# Nanobody design review: a DUF1579 domain-containing protein

The target is a DUF1579 domain-containing protein from unclassified Pseudomonadota.

Target sequence: MKARNILLSLLFSLASVAYSSEKSAPDQKMAEMMKAWQDSATPGPEHAMLKSLVGKWKVTTKSWQSEGAVPEETVGSSTFKSILGGRFVQQDFKGKMMGQSYEGTGMMGYNNVTKKFESTWHDSMSTASMRLEGTFDPTTKVIAETGEYHCPIRKSSQKMRSEFKIIDNNNATFTMYMPDMATGKEFKGMEQVYKRQ

Starting nanobody (both chains are numbered sequentially): QVQLVESGGGLVQAGGTLKLSCAASGSISSFVKMAWYRQAPGKQRELVASIIIDGGTDYADSVKGRFTISKDNAENTLYLRMNSLKPEDTAVYYCKANRVLFGLIFGYWGQGTQVTVSS

Folding the sequences together gives this model.
């Protein structure tokens, strides 16, 4: 009886030491690195917010050629779909610009590492990519993004600023601001009203 | 910045013909729309003719059948051929071009060329 209890006590002591060494600084660092990787890759609340856009939308677009101009107004459509395991939302837009058929494709995501929303846009009128990044304000429900684009004609960067507001399940707005070509003063270059179909 | 320079204006008698040119400082193949406008003394500037990137054209009723809009992408030039000119066609003629970039519309104007039609 005493020898058996001493052996069990030694086995518990060895198990405690082995268990303690498994929680050493190198093992904790490895576990922390694996958790950071898993967290960076896992969709969260921001990805769920973007996924709420999934569906078909009527889009009314107003476009201004300069500050104070009379805007052109057109009606188009967008389809949003969740892609890549819910990590991104793709928008496919179709409409007209100045009477010409126009189509565009955008992608919206949230980078868990940088804690920033990231957006891209490509369309049928140029070979350029637009890339924007920014943050969400839960008070205003606005995703505010900024980016740059290099104009091959001016050979200079052009700053752009956008606001995307998810009002409710059936209503959203998008506004884009850019420098006026003559004055350099920022103005509202485009405004879109989204209504779910 | 894109520059548009009109030429080919002048004095012509009624019933005559003129061909206006609008030379662009860069490629016109990417302009979503190009157009001719005119402004007579004491009047508002009005659309005369337009052409979109896929080749669709539109004309003011007052010039339909007499005027022809065209463009040459290789020469980066927009044209307006004006036949059967009338004194009412007397105006400054302006070239306009539009570009679309990321869904934003940009507009560019020329300085204009005078057309005077005498009776």
């Amino acid at each position: 009886m005493k020898a058996r209890n001493i052996l069990l006590s030694l086995l518990f002591s060895l198990a405690s030491v082995a268990y303690s060494s498994e929680k050493s600084a190198p093992d904790q660092k490895m576990a922390e690195m694996m958790k950071a990787w898993q967290d960076s890759a896992t969709p969260g609340p921001e990805h769920a917010m973007l996924k709420s856009l999934v569906g078909k939308w009527k889009v009314t677009t107003k476009s201004w050629q300069s500050e104070g101009a009379v805007p052109e107004e057109t009606v188009g459509s967008s389809t949003f779909k969740s892609i890549l395991g819910g990590r991104f939302v793709q928008q496919d837009f179709k409409g007209k610009m100045m009477g010409q058929s126009y189509e565009g494709t955008g992608m919206m995501g949230y980078n868990n590492v940088t804690k920033k929303f990231e957006s891209t846009w490509h369309d049928s009128m140029s070979t350029a990519s637009m890339r924007l990044e920014g943050t969400f304000d839960p008070t205003t429900k606005v995703i505010a993004e900024t980016g740059e684009y290099h104009c091959p004609i001016r050979k200079s960067s052009q700053k752009m600023r956008s606001e995307f507001k998810i009002i409710d399940n059936n209503n959203a707005t998008f506004t884009m601001y850019m420098p006026d070509m003559a004055t350099g003063k920022e103005f509202k270059g485009m405004e879109q009203v989204y209504k779910r179909q | 910045q894109v520059q548009l320079v009109e030429s080919g204006g002048g004095l012509v008698q009624a019933g005559g013909t003129l061909k206006l040119s609008c030379a662009a400082s860069g490629s016109i193949s990417s302009f979503v729309k190009m157009a001719w406008y005119r402004q007579a003394p004491g009047k508002q500037r009005e659309l005369v003719a337009s052409i979109i990137i896929d080749g669709g054209t539109d004309y003011a009723d007052s010039v339909k059948g007499r005027f022809t809009i065209s463009k040459d992408n290789a020469e980066n030039t927009l044209y307006l051929r004006m036949n059967s000119l009338k004194p009412e066609d007397t105006a400054v003629y302006y070239c306009k071009a539009n570009r679309v970039l990321f869904g934003l519309i940009f507009g560019y104007w020329g300085q204009g060329t005078q057309v005077t039609v005498s009776s």

All structures and binding effects here are predicted by computation, not measured in a laboratory.

## 1. Leu101→Val/Leu104→Asp/Ile105→Lys

With Leu101→Val/Leu104→Asp/Ile105→Lys in CDR3, the binder is predicted to bind far worse than the starting design, which remains the running best. Originally, Leu101 rests on target Tyr149, Leu104 on target Met176, Met178 and Gly189, and Ile105 on target Ser63, Gln65, Met97 and Met98. The variant has no reliable pose. Placing charges against methionines may be costly, but no mutation is tested alone.

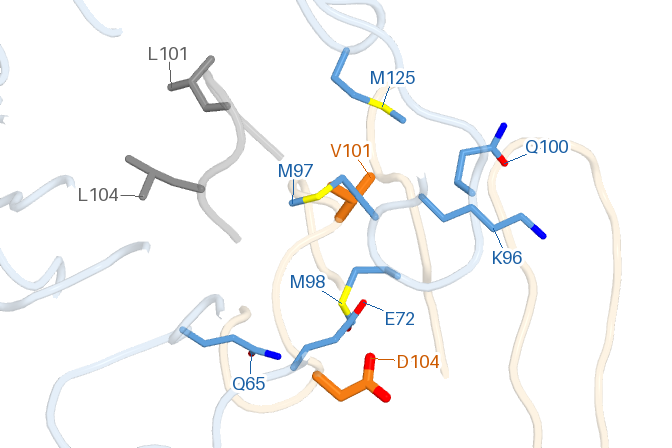
Leu101→Val and Leu104→Asp are laid onto the earlier pose near target Met97, Met98 and Met125, with old side chains gray, new ones orange and target residues blue. Throughout, dashed lines are the polar contacts of just the one model drawn; only those that persist from model to model count as bonds in the text.

## 2. Leu104→Met/Gly107→Tyr

The Leu104→Met/Gly107→Tyr variant is a stronger predicted binder and becomes the running best. Met104 keeps target Met176 and Met178 and trades Gly189 for Tyr149. Gly107 only grazes target Gln65, whereas Tyr107 lies against it and Met181. Binder Gln1 also gains target Ile153. Either mutation could help by covering more nonpolar surface.

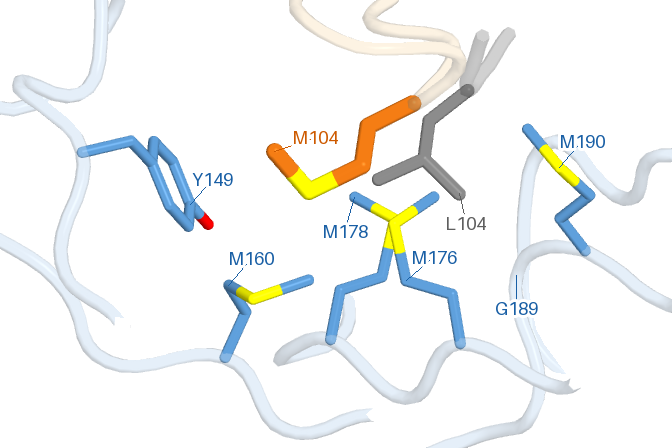
Leu104→Met is shown with target Tyr149, Met176 and Met178.

## 3. Asn98→Asp/Ile105→Arg

If Asn98→Asp/Ile105→Arg were adopted, predicted binding would be compromised, so the running best stands. Asp98, like the asparagine, hydrogen-bonds to target Gln65 and touches Met98. Arg105 keeps the isoleucine's contacts and adds hydrogen bonding to target Ser63. The contacts do not explain the decline, though stripping water from the new charges may cost more than the bonding returns.

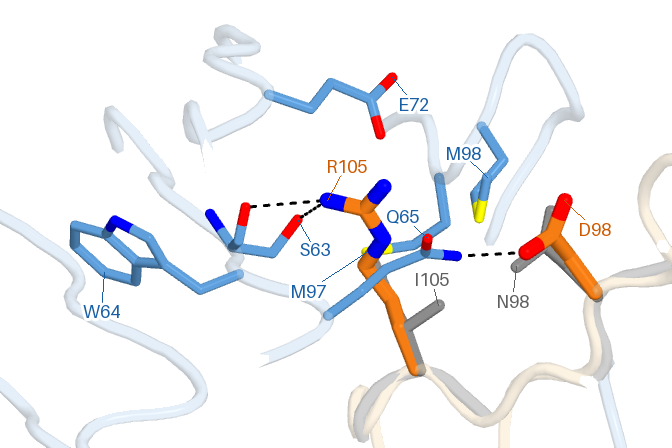
Ile105→Arg and Asn98→Asp are shown with target Ser63, Gln65, Met97 and Met98.

## 4. Phe102→Tyr

What is modeled here is Phe102→Tyr, and it appears to impair binding. Binder Phe102 nestles among target Trp121, Ala128, Ser129, Met130 and Tyr149, with a backbone hydrogen bond to Asp123. Tyrosine loses Trp121 and that bond, although binder Gly103 now bonds to Asp123 and binder Val100 meets target Tyr102. The hydroxyl probably shifts the ring in a pocket that suits plain phenylalanine, which stays.

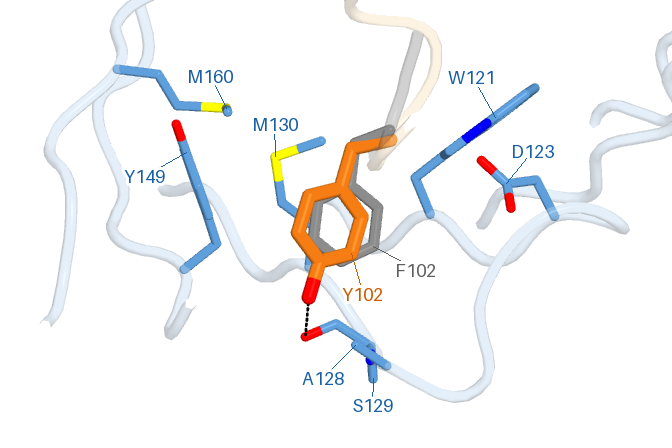
Phe102→Tyr is shown with target Trp121, Asp123, Met130 and Tyr149.

## 5. Ile53→Leu/Asn98→Leu

Versus the running best, Ile53→Leu/Asn98→Leu is predicted to be much the weaker binder and is dropped. Ile53 in CDR2 leans on target Gln100, and binder Asn98 hydrogen-bonds to target Gln65. A leucine side chain cannot make that bond, but with no dependable pose the two effects cannot be separated.

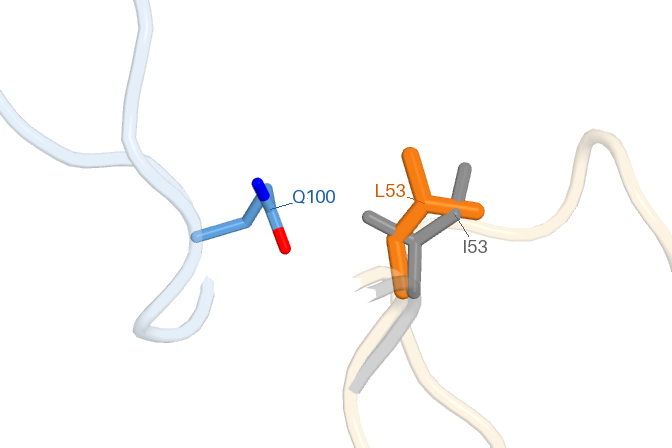
Ile53→Leu is laid onto the earlier pose beside target Gln100.

## 6. Gly103→Leu

With Gly103→Leu, predicted binding suffers badly, and the glycine is retained. It only brushes target Met97, Tyr102, Asp123, Met176 and Met190. Those mostly nonpolar neighbors might seem to suit leucine, yet no credible complex emerges. Its branched shape may fit this space poorly.

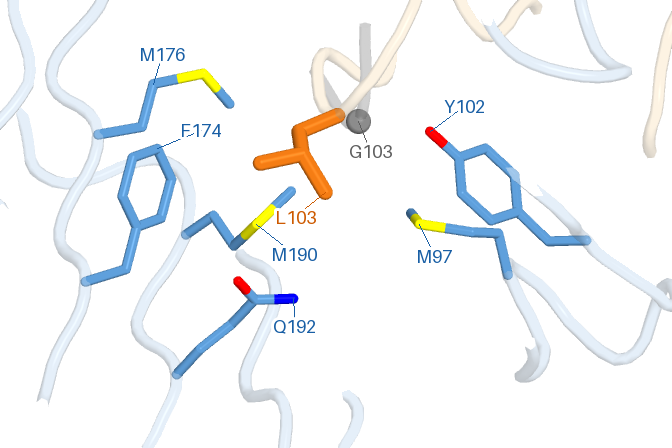
Gly103→Leu is laid onto the earlier pose among target Met97, Tyr102, Met176 and Met190.

## 7. Leu101→Thr/Phe102→Thr/Met104→Trp

With Leu101→Thr/Phe102→Thr/Met104→Trp in place, the binder plausibly binds far worse in the model, and all three are discarded. Each original side chain touches target Tyr149, and the variant has no reliable pose. Small, polar threonines probably leave hydrophobic surface uncovered, while tryptophan may crowd target Met176 and Met178.

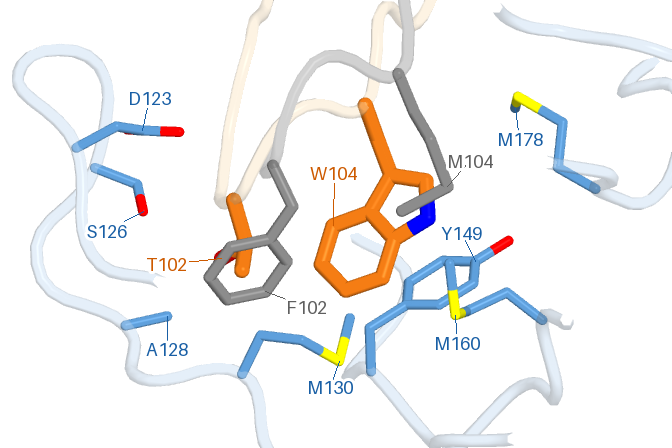
Phe102→Thr and Met104→Trp are laid onto the earlier pose near target Met130, Tyr149 and Met178.

## 8. Arg99→Trp/Phe106→Asp/Tyr107→Asp

The Arg99→Trp/Phe106→Asp/Tyr107→Asp variant is a far weaker predicted binder and is set aside. Trp99 covers target Pro152 and Ile153, where the arginine only skims Pro152. Asp106 forms a salt bridge with target Arg154 but gives up the phenylalanine's contacts with Tyr149, Pro152, Ile153, Met178 and Met181. Asp107 loses target Met181 and hardly reaches Gln65. Binder Asn98 also loses its bond to target Gln65, and binder Gln1 leaves target Ile153. The lost aromatic packing likely outweighs the gains.

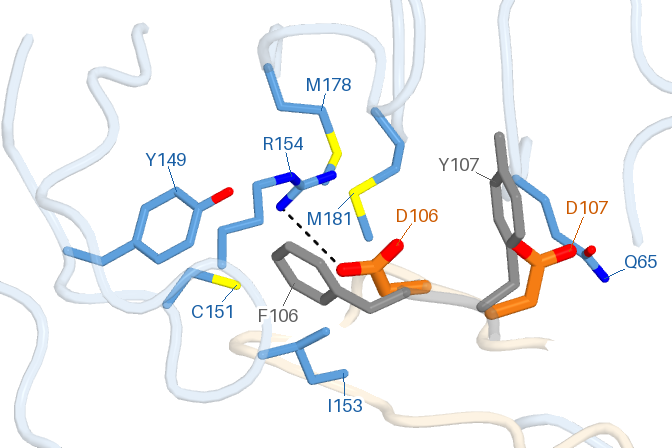
Phe106→Asp and Tyr107→Asp are shown with target Gln65, Arg154, Met178 and Met181.

## 9. Lys33→Ile/Asp54→Asn/Phe106→Leu

If Lys33→Ile/Asp54→Asn/Phe106→Leu were adopted, predicted binding would be severely compromised, so none is kept. Lys33 in CDR1 lies on target Met98, Asp54 in CDR2 makes a backbone hydrogen bond with target Gln100, and Phe106 spans the patch from target Tyr149 to Met181. Leucine may cover that patch less well, but without a trustworthy pose the cause stays open.

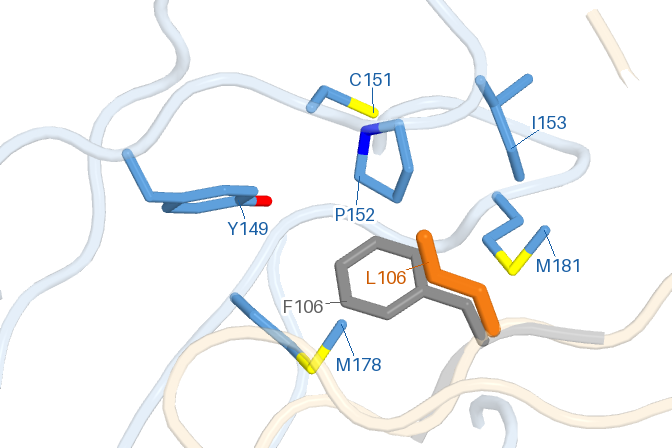
Phe106→Leu is laid onto the earlier pose near target Tyr149, Pro152, Met178 and Met181.

## 10. Phe102→His/Gly103→Arg

Modeled next is Phe102→His/Gly103→Arg, which appears to impair binding greatly and is not carried forward. No convincing pose results. Histidine brings a smaller, polar ring to the pocket at target Trp121 and Met130, and arginine brings a charge toward target Met176 and Met190. Either could be a poor match for such nonpolar surroundings.

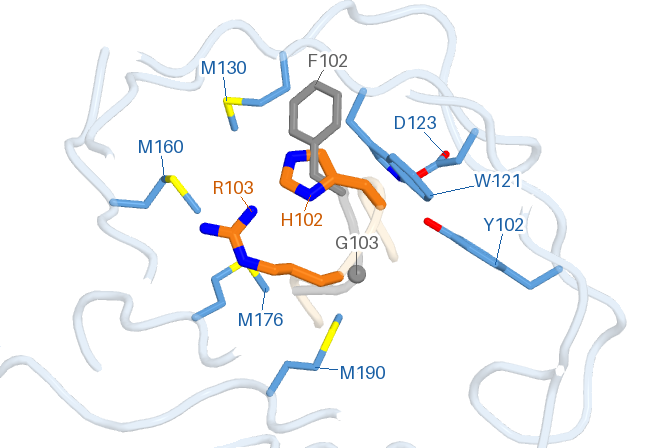
Phe102→His and Gly103→Arg are laid onto the earlier pose near target Trp121, Asp123, Met130 and Met190.

## 11. Phe102→Pro

Versus the running best, Phe102→Pro is predicted to bind far more weakly, and phenylalanine stays. The variant cannot be placed reliably. Proline removes the ring that sits between target Trp121 and Tyr149, restricts the backbone and lacks an amide hydrogen. As a lone mutation, it supports reading binder Phe102 as an anchor.

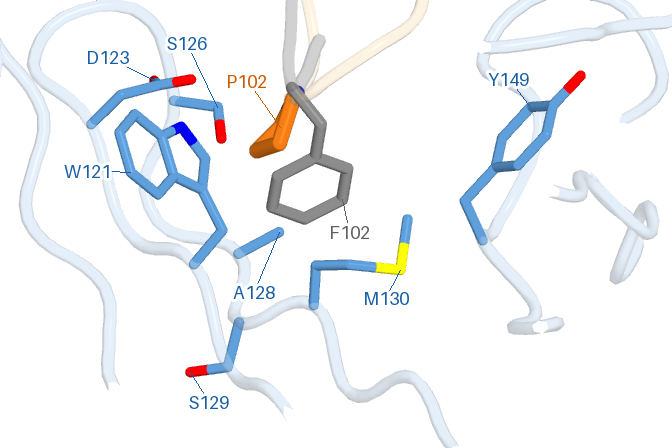
Phe102→Pro is laid onto the earlier pose among target Trp121, Asp123, Met130 and Tyr149.

## 12. Tyr108→Trp

With Tyr108→Trp, predicted binding is essentially unaffected, and the running best is unchanged. Both rings rest on target Ile153, although binder Gln1 loses its own contact with that residue. The larger ring finds no new partner, which suggests that bulk adds little here.

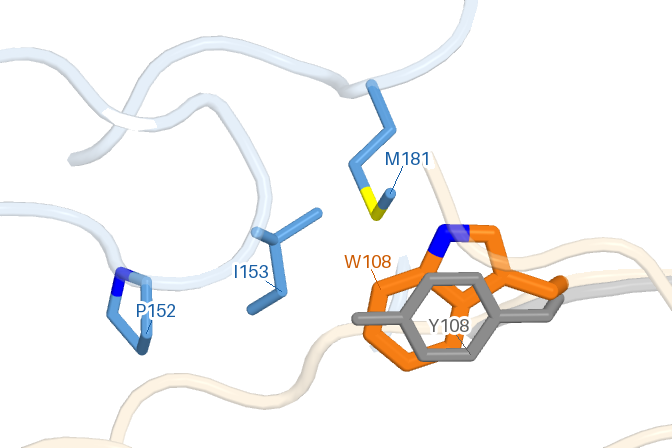
Tyr108→Trp is shown with target Pro152, Ile153 and Met181.

## 13. Met104→Phe

With Met104→Phe in place, the binder is predicted to bind worse, so methionine stays. Phe104 keeps target Met176 and Met178 and adds Met160, Tyr177 and Gly189, but loses Tyr149. Binder Gln1 again leaves target Ile153. Despite touching more residues, a rigid ring may settle here less comfortably than a flexible chain.

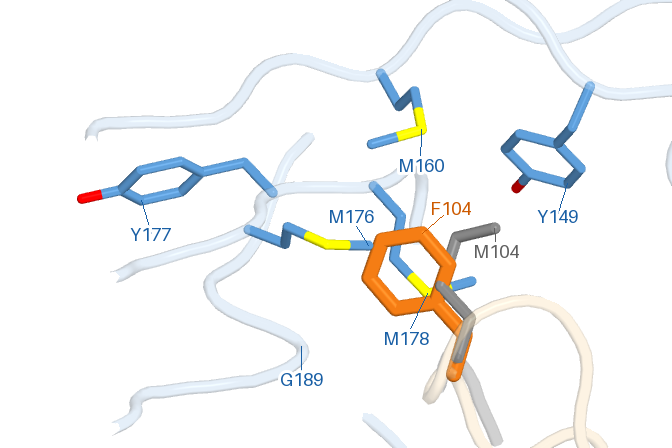
Met104→Phe is shown with target Tyr149, Met160, Met176 and Met178.

## 14. Ile52→Ala/Asp54→Gln/Phe106→Thr

The Ile52→Ala/Asp54→Gln/Phe106→Thr variant is a weaker predicted binder and is not kept. Binder position 52 has only glancing contact before and after. Gln54 loses the backbone hydrogen bond to target Gln100, and Thr106 retains only target Met181 from the phenylalanine's broad patch. Binder Met104 also loses target Tyr149. Gains elsewhere, including binder Phe102 reaching target Met160, apparently fail to compensate.

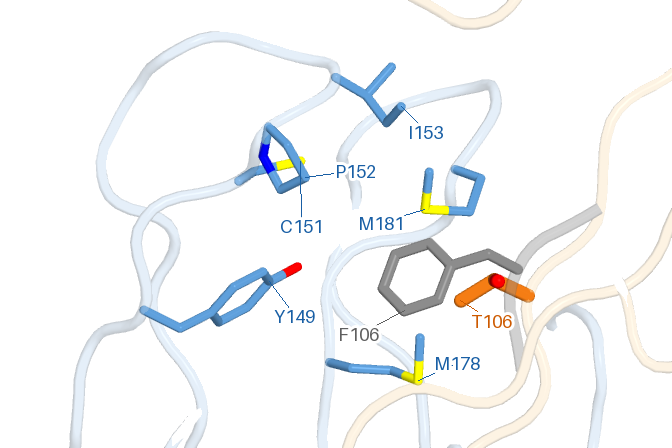
Phe106→Thr is shown with target Tyr149, Pro152, Met178 and Met181.

## 15. Ile53→Arg/Val100→Leu/Gly103→Met

If Ile53→Arg/Val100→Leu/Gly103→Met is adopted, predicted binding improves, making this the running best. Arg53 stays on target Gln100, adds a backbone hydrogen bond with it, bonds to the backbone of target Ser124 and reaches Met125. Leu100 adds target Met98 to the valine's Met97 and Met125. Met103 fills space the glycine left open, against target Phe93, Met97, Tyr102 and Met190, with a backbone hydrogen bond to Ser63. Nearby contacts shift, with binder Ile105 trading target Met97 for Glu72.

Unbranched methionine may thread in where leucine could not, but the gain belongs to the three mutations together.

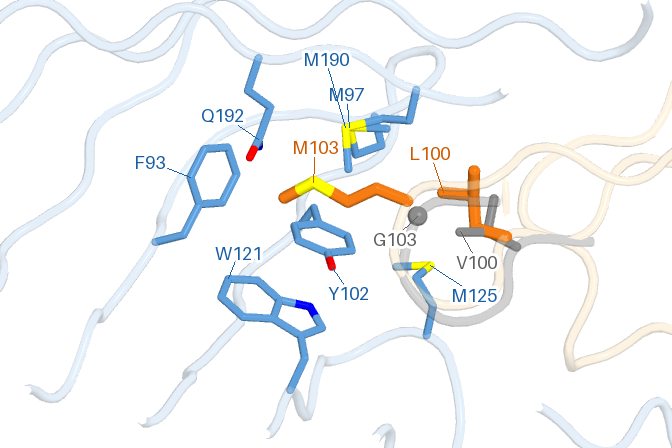
Gly103→Met and Val100→Leu are shown with target Phe93, Met97, Tyr102, Met125 and Met190.

## 16. Tyr108→Thr

The mutation modeled here is Tyr108→Thr, and it appears to enhance binding, giving a new running best. Threonine still touches target Ile153, and the gains lie elsewhere. Binder Val2 forms a backbone-to-backbone hydrogen bond with target Ile153, binder Gln1 meets target Arg154, and binder Leu101 reaches target Pro152. The smaller side chain may let the nanobody's N-terminus approach this loop, as tryptophan would not.

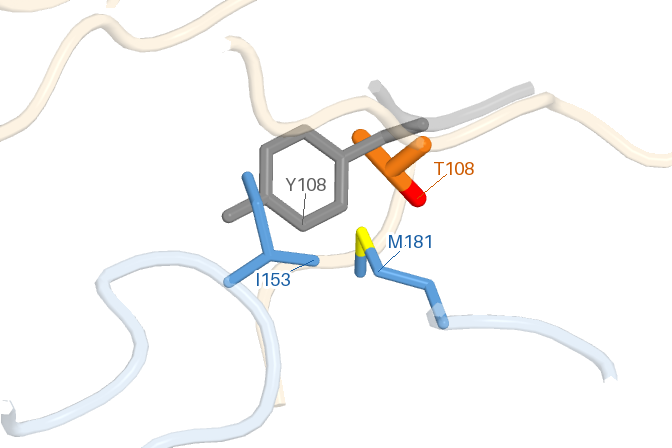
Tyr108→Thr is shown with target Ile153 and Met181.

## 17. Val32→Ile/Lys33→Asp

Versus the running best, Val32→Ile/Lys33→Asp is predicted to be far weaker and is dropped. In CDR1, Val32 fits against target Met98, Gln100 and Met125, and Lys33 lies along target Met98. The variant has no dependable pose. Isoleucine may crowd the site, or the short, acidic aspartate may be a poor substitute for lysine's long chain.

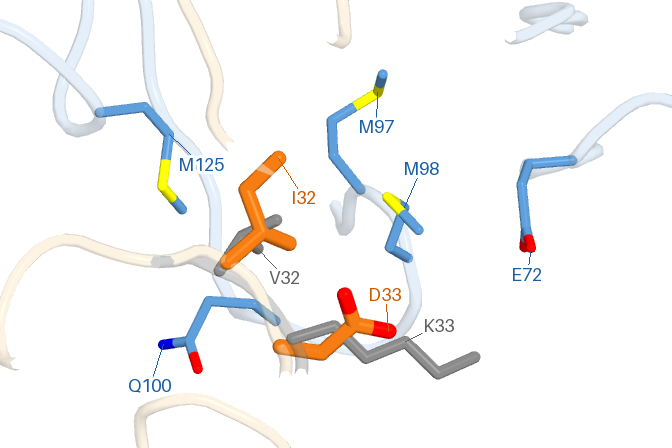
Val32→Ile and Lys33→Asp are laid onto the earlier pose near target Met98, Gln100 and Met125.

## The overall best and what the target favors

Variant 16 is the overall best, with a confidently modeled interface and far better predicted binding than the start. It carries Ile53→Arg/Val100→Leu/Gly103→Met/Leu104→Met/Gly107→Tyr/Tyr108→Thr.

Final sequence: QVQLVESGGGLVQAGGTLKLSCAASGSISSFVKMAWYRQAPGKQRELVASIIRDGGTDYADSVKGRFTISKDNAENTLYLRMNSLKPEDTAVYYCKANRLLFMMIFYTWGQGTQVTVSS

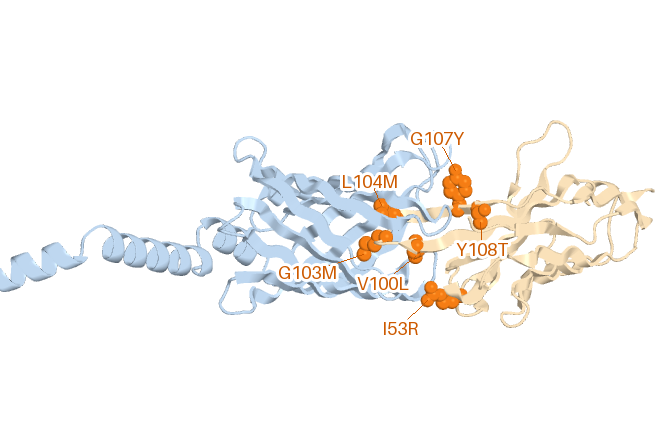
The final complex shows the target in pale blue, the binder in pale orange and side chains that differ from the start as orange spheres.

The predictions favor a hydrophobic CDR3 spread over the target's methionine-rich surface. Binder position 102 prefers phenylalanine, beside target Trp121, Met130 and Tyr149, and position 104 prefers methionine to phenylalanine, against target Met176 and Met178. Combined mutations also support Leu100 on target Met97, Met98 and Met125, Met103 toward target Phe93 and Met190, and Tyr107 on target Gln65 and Met181. Binder Leu101, Ile105 and Phe106 are worth retaining, though none was changed alone.

At the edges, the predictions favor a small threonine at binder position 108 beside target Ile153. The best design also holds target Gln100 through binder Arg53 and Asp54, and target Met98 through binder Val32 and Lys33.

They disfavor tyrosine or proline at binder position 102 and leucine at 103. Every variant that introduces a charge at binder positions 103 to 107 fares worse, even when it gains a hydrogen bond or salt bridge, so the predictions favor keeping that stretch uncharged.